A tryptophan lies among the β-strands of the binding site on the target, a WGR domain-containing protein from a Caldilineaceae bacterium. The binder was a nanobody, numbered here sequentially along its chain, as is the target. All structures and outcomes were computed, and none was measured by experiment.

Target: MNSYHFINHSDGHRAGRTYSVWMQPNLFGKWVVVRVHGGRSRAAVMIVTVVENREAGERLIRQICRMRALHGYDAQASHNLST

Starting nanobody: QVQLQESGGGLVQAGGSLRLSCAASGGTIGLYLMAWFRQAPGKAREFAAGIVGPPGWTDYEDSVKGRFTISRDNAKNTMYLQMNSLKPEDTAVYYCAAKPLTSVRILFRPENYDYWGKGTQVTVSS

Predicted starting complex, target first:
């Protein structure tokens, strides 16, 4: 199970924000993509998205990772392990 | 569906430590957003610490950061809160709580959690 963690190093309003994303099954046998926005002394915000299947979740994570790079986030850790 | 039971509360002197446990049955804790909340006398129930997902992503309320550590043992289906350097203002009833992962935006607030334990009292004397 791969997870991705980012921190924003930009000078703007997003400086110091963190972002985490992974996918997992839920109680109902469906795949979800879980995204968490946090960092600095802010309360974390979590967004859970139910996806059609595992492949749709993987596509969404790739898109999120691309968008985070475009918005000044740098990866702090990534797991390439598949489980 | 999931049932939660806290334990490990008690009376402790300031500067001391306690470890709270939240044993779960009827559901697998890894499939939930899990959290500890606390309620001091005369105050609203407030978020203390949360843990979610296979990576074990965690977050803490600012006043406990660095002193409290949330963890879980999936094999035992149990969540823990290690509380160090306790202060009198940590005196509260501590609750474990769980929320299923569904298509929503989730804030770490008590109204967003579906399942609750009965609570365990922590009293820190000065």

In the starting model, the binder's CDR2 covered that tryptophan, target W22, while CDR1 lay against target L27. CDR3 ran beside a target strand, with the backbones of binder V104 and I106 hydrogen-bonded to those of target V48 and M46, respectively. Each trial mutated the best design so far, called the parent.

## Trial 1: All three CDRs

After Y32H, P54G, L101F and L107V, predicted affinity was lower. Binder H32 still rested on target L27, and F101 added a contact with target V34 and a backbone hydrogen bond to target N26. G54 bonded to target Q24 but lost the proline's packing on target M1, W22 and Q24. That loss may have outweighed the gains, although no mutation was isolated.

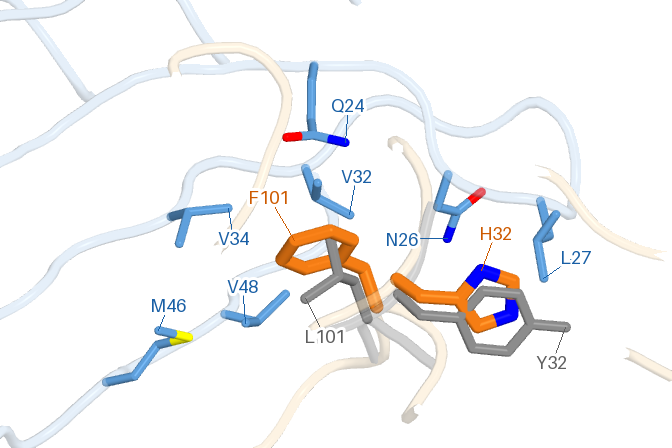
L101F and Y32H near target Q24, L27, V34 and V48, with old side chains gray, new ones orange and target residues blue. Here and below, any dashes link polar atoms that lie close in one sampled model; the text counts only contacts that most of the models share.

## Trial 2: Position 101

Predicted affinity decreased following L101G. The binder's CDR3 leucine had packed against target Q24 and V48, and with glycine the complex could not be modelled reliably. Glycine removes the side chain and loosens the backbone, so the leucine probably filled space and helped steady the loop.

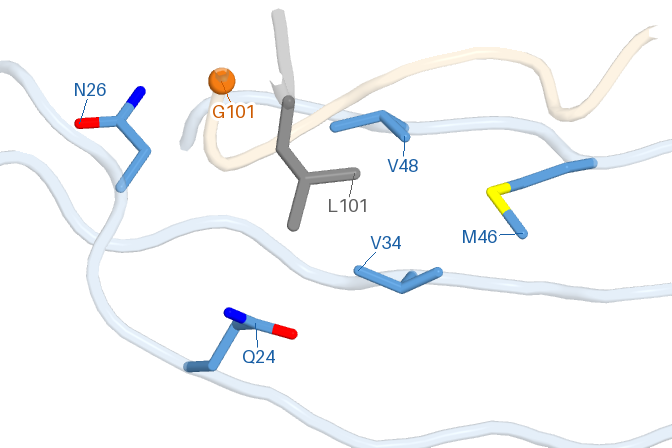
L101G laid onto the parent's pose, near target Q24, M46 and V48.

## Trial 3: Positions 30, 31, 52 and 108

The binder carrying G30A, L31V, V52E and F108V was predicted to underperform the parent by a wide margin. No dependable pose emerged. Binder V52 had touched target W22 and M46, a nonpolar surface where a glutamate would be costly to bury. The valines also shortened side chains that had reached target L27 and A44.

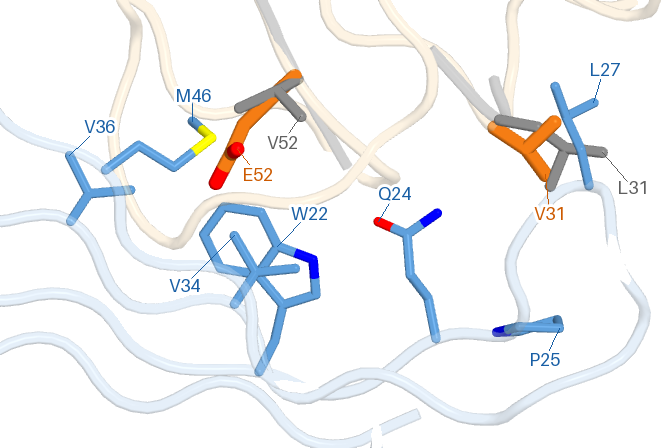
L31V and V52E laid onto the parent's pose, near target W22, L27 and M46.

## Trial 4: Positions 30, 53, 55 and 104

Tested together, G30L, G53H, P55L and V104L came out far behind the parent in the prediction. Binder G53 had only grazed target W22 and Q24, while P55 sat against target S3 and W22. Replacing both a glycine and a proline may have reshaped CDR2, but the variant's placement was too uncertain to tell.

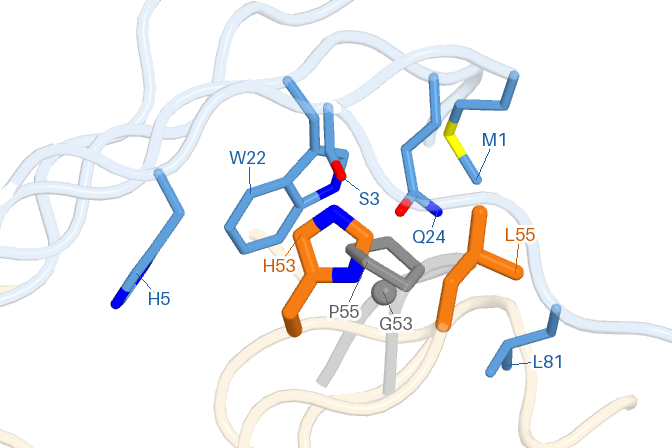
P55L and G53H near target S3, W22 and Q24.

## Trial 5: CDR1 with positions 54 and 107

With Y32D, L33V, P54F and L107Y, computed affinity was much lower, and no binding mode was well defined. Binder Y32 had lain on target L27, and L33 on target M46. A charged aspartate and a shorter valine may have covered these hydrophobic partners poorly.

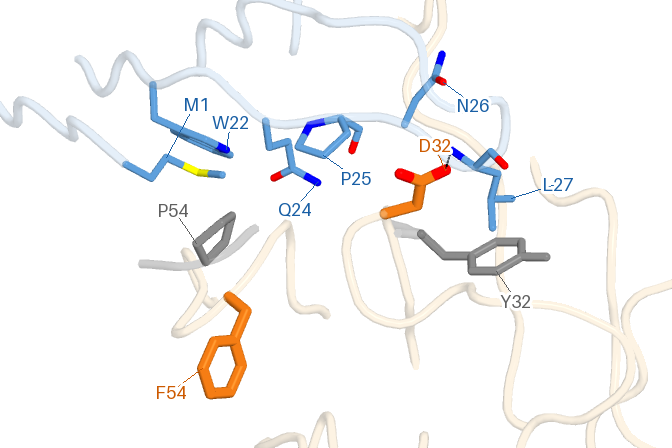
P54F and Y32D near target W22, Q24 and L27.

## Trial 6: Position 57

Following W57H, predicted affinity fell. The binder's CDR2 tryptophan had spanned target W22, V36 and A44, whereas the histidine variant had no trustworthy pose. Since this was the only mutation, the patch appeared to prefer a broad ring to a small, polar one.

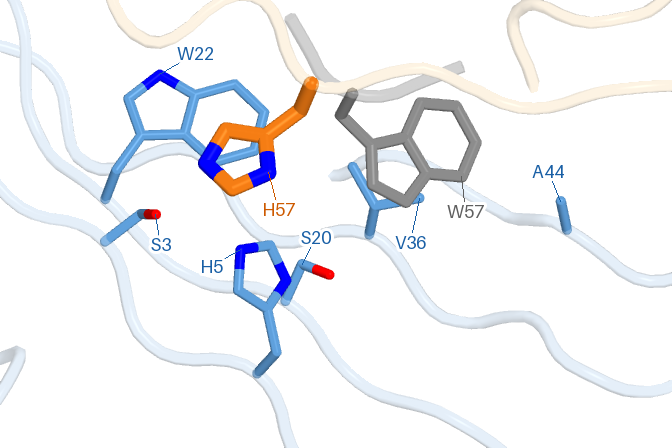
W57H near target W22, V36 and A44.

## Trial 7: Position 32 and CDR3

A variant with Y32L, L101F, R105E and I106L was predicted to bind far less well than the parent. Binder R105 had leaned on target I47, and I106 had both packed against and hydrogen-bonded to target M46. The new arrangement was unresolved, but reversing a charge and removing a strand-favoring isoleucine could have disturbed this pairing.

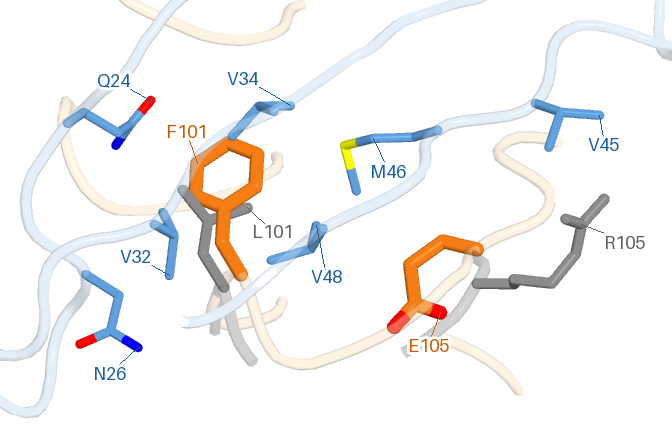
L101F and R105E near target Q24, V45, M46 and V48.

## Trial 8: Position 59 and CDR3

The combination of D59P, L101N, T102K and S103G was expected to trail the parent badly, and it could not be placed with confidence. Of the four original binder residues, only L101 had made substantial contact, with target Q24 and V48. Polar asparagine may have served poorly there, while the new proline and glycine could have altered the backbone.

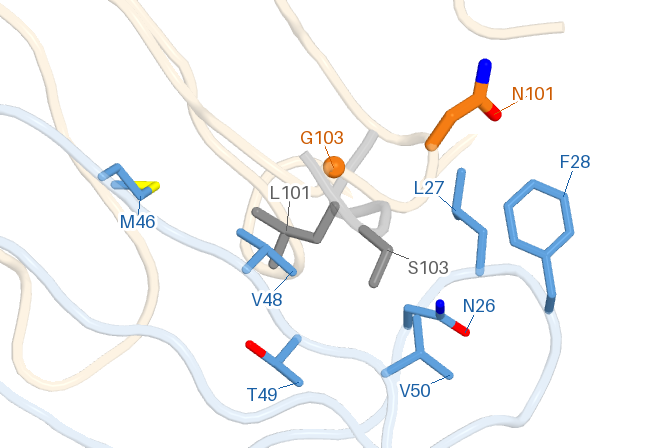
L101N and S103G laid onto the parent's pose, near target M46, V48 and T49.

## Trial 9: Positions 32, 53, 54 and 101

After Y32R, G53Q, P54K and L101I, modelled affinity was far lower. Long, positively charged side chains replaced binder rings that had packed on target L27 and W22. Such surfaces offer little compensation for stripping water from a charge, though without a reliable structure this remained an inference.

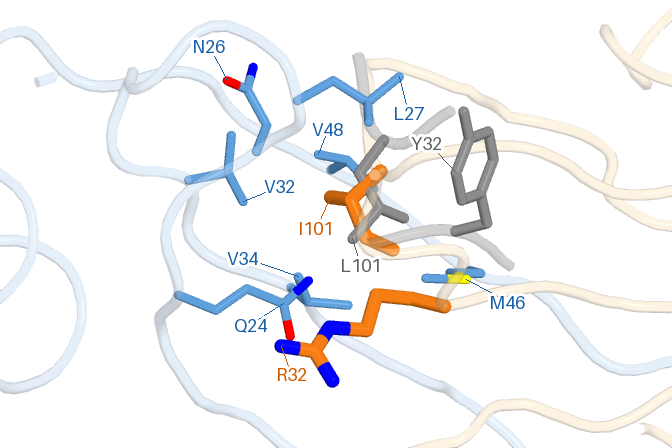
L101I and Y32R near target Q24, L27 and V48.

## Trial 10: CDR1 and position 103

Predicted affinity declined with G30L, Y32T, L33F and S103K. The new CDR1 residues kept their respective contacts with target Q24, L27 and M46, and binder K103 only brushed target V48. Binder L31 and P100 even gained packing on target N26 and F28, respectively, so the contacts did not explain the decline.

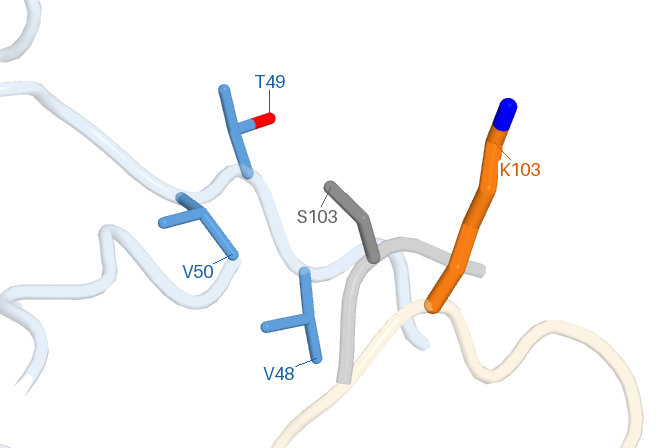
S103K near target V48, T49 and V50.

## Trial 11: Positions 32, 33, 59 and 101

The design bearing Y32R, L33A, D59L and L101M fell far short of the parent in predicted binding. Its orientation on the target was uncertain. The mutations again put a charge beside target L27 and changed the binder leucines that had met target M46 and V48, any of which could have contributed.

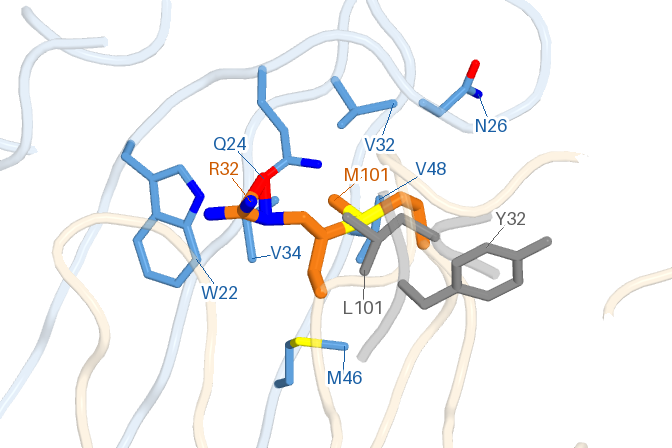
L101M and Y32R near target Q24, M46 and V48.

## Trial 12: Position 103

Tested alone, S103N came out ahead of the parent in the prediction. The binder's serine had merely skimmed target V48, T49 and V50, whereas asparagine hydrogen-bonded to the backbone of target V48. Its longer amide side chain is well suited to reaching a strand's exposed peptide groups.

CDR3 also lay in a different register. Binder V104 now paired with target M46 and L107 with target A44, while L101 packed on target Q24 and M46, and R105 and I106 were left with only slight contact. The gain may have reflected both the new bond and this shift. The variant became the parent.

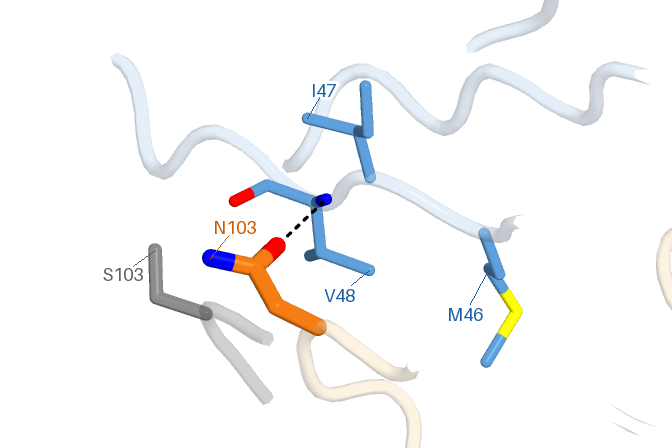
S103N near target M46, I47 and V48, with the old binder laid onto the new pose.

## Trial 13: Position 54

After P54F, predicted affinity was about the same. Binder F54 gave up the proline's contact with target W22, packed on target M1 and Q24, and made a backbone hydrogen bond to the latter. Binder W57 also bonded to target S20, and L107 reached target M46. Gains and losses apparently balanced, and the parent was retained.

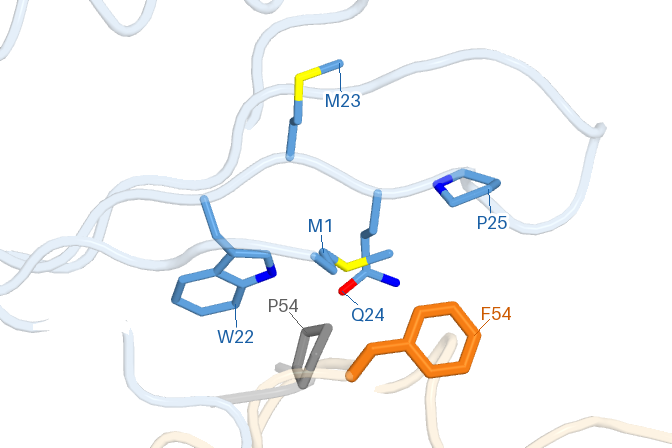
P54F near target M1, W22 and Q24.

## Trial 14: CDR2 and CDR3

Computed affinity decreased following V52I, G53L, L101I and F108W. Binder I52 added a contact with target V36, and I101 exchanged target Q24 for V34. Binder F108 had packed along target R42, A43 and A44, but the bulkier tryptophan scarcely reached A44. That lost packing was one plausible cause.

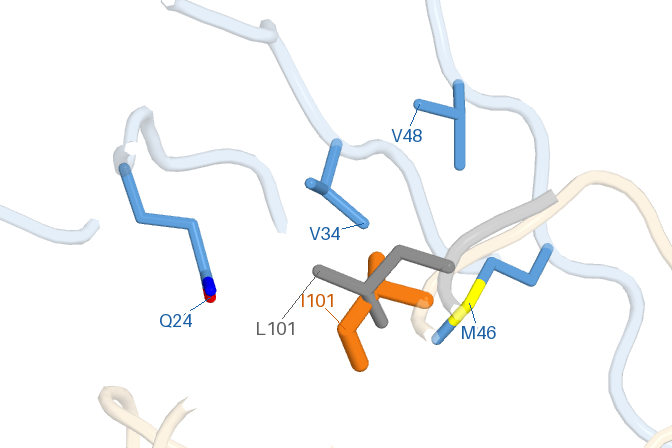
L101I near target Q24, V34 and M46.

## Trial 15: Position 55 and CDR3

Carrying P55T, L101R, R105W and I106Y, the binder was predicted to do much worse than the parent, and no credible complex was obtained. Binder P55 had touched target S3, while R105 and I106 were marginal contacts. L101R may have mattered, since it put a charge where leucine had packed on target Q24 and M46.

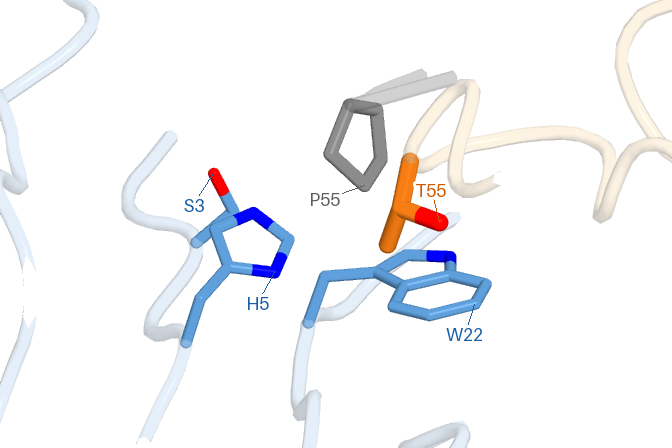
P55T laid onto the parent's pose, near target S3, H5 and W22.

## Trial 16: Positions 54, 55, 102 and 107

Together, P54F, P55A, T102G and L107M were expected to finish ahead of the parent. Binder M107 kept the backbone bond and packing with target A44 and spread onto target V36, V45 and M46, as a long, flexible, nonpolar side chain can. Binder G102 remained peripheral.

In the binder's CDR2, F54 bonded to target Q24 and packed on target Q24, P25 and T83. Position 55 traded target S3 for W22, and W57 bonded to target S20. P54F alone had been neutral, so the gain presumably needed at least one of the other mutations. All four were carried forward.

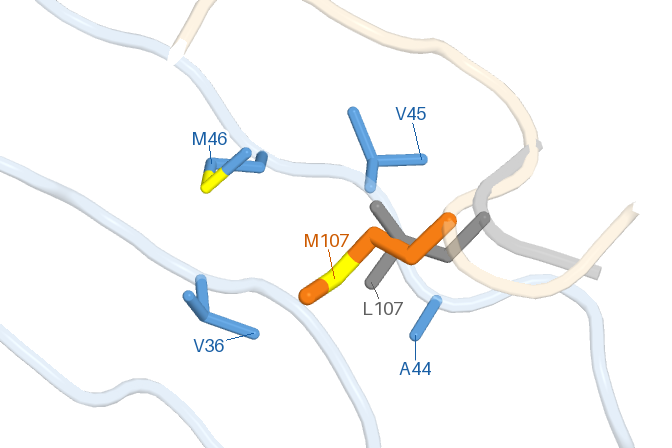
L107M near target V36, A44, V45 and M46.

## Trial 17: CDR1 and CDR3

With G30E, L33Q, V104T and N112D, predicted affinity was higher. Binder E30 kept the backbone bond to target Q24, and Q33 still lay on target M46. Binder T104, β-branched like valine, preserved the backbone pairing with target M46 but not the packing, and D112 made no lasting contact. Binder W57 gained contact with target A44 while M107 lost target V36. These small shifts did not clearly account for the improvement. This variant became the parent.

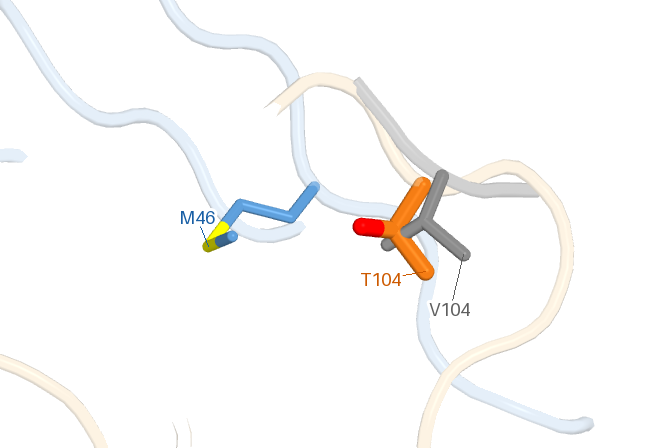
V104T beside target M46.

## Trial 18: Positions 32, 54, 100 and 101

Predicted affinity dropped sharply following Y32F, F54P, P100F and L101D, and the pose became indeterminate. Binder Y32 and P100 had both met target L27, and F54 had packed on target Q24 and P25. Earlier parents had tolerated proline at 54, so likelier causes were the loss of rigid P100 or the aspartate replacing L101 beside target M46.

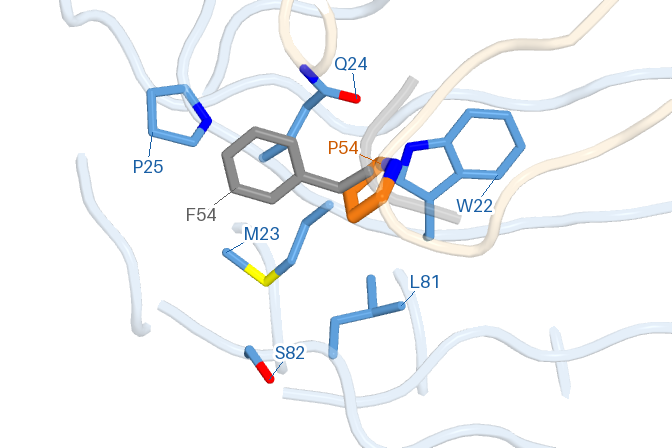
F54P laid onto the parent's pose, near target W22, Q24 and P25.

## Trial 19: Positions 33, 57, 107 and 112

The binder with Q33A, W57Y, M107L and D112N roughly matched the parent in predicted binding. Binder Y57 packed on target S20, W22 and V36 without the tryptophan's hydrogen bond, suggesting that another large ring could serve. Binder A33 hardly reached target M46, and L107 lost the backbone bond and packed only on target V45. Binder F108 gained contact with target A44, perhaps compensating. The parent was kept.

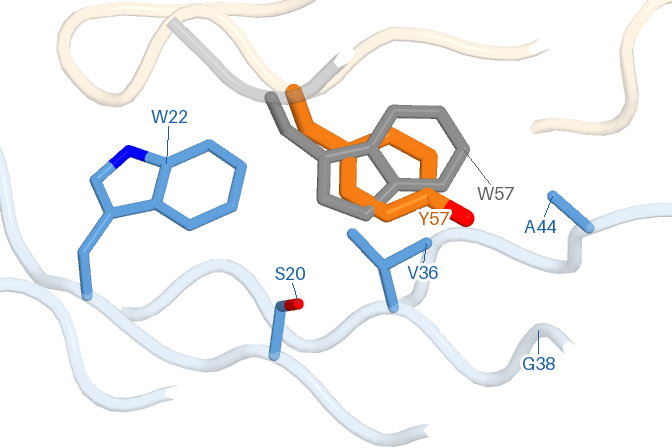
W57Y near target S20, W22 and V36.

## The final design

The best design came from trial 17 and was predicted to bind far better than the starting nanobody, with a confidently modelled interface. It carried G30E, L33Q, P54F, P55A, T102G, S103N, V104T, L107M and N112D.

Final nanobody: QVQLQESGGGLVQAGGSLRLSCAASGGTIELYQMAWFRQAPGKAREFAAGIVGFAGWTDYEDSVKGRFTISRDNAKNTMYLQMNSLKPEDTAVYYCAAKPLGNTRIMFRPEDYDYWGKGTQVTVSS

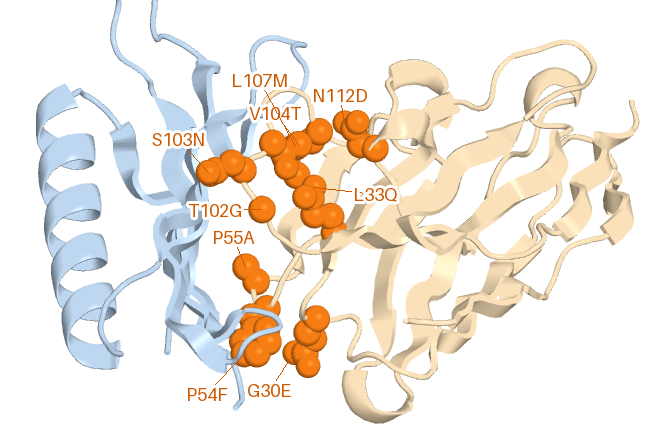
The final complex, with the target pale blue, the binder pale orange and side chains that differ from the start as orange spheres.

## What the target wants

The predictions favored a CDR3 paired with the target strand from A44 to V48. Binder N103 supplied an amide for the backbone of target V48, while T104 and M107 bonded through their own backbones to target M46 and A44, with the methionine adding nonpolar packing. Leucine was preferred at binder position 101, against target Q24 and M46. Every variant that replaced it was predicted to bind less well, although only glycine was tested alone.

Around target W22, the predictions favored a large aromatic ring at binder position 57, flanked by small nonpolar residues at 52 and 55. Binder positions 30 and 54 anchored target Q24 through backbone bonds, and L31, Y32 and P100 covered target L27.

The clearest mutations to avoid were glycine at binder position 101 and histidine at 57. Charges at 32, 52, 54 or 101 and replacements of G53 also accompanied poorer predictions, but only in combinations, so those warnings were less certain.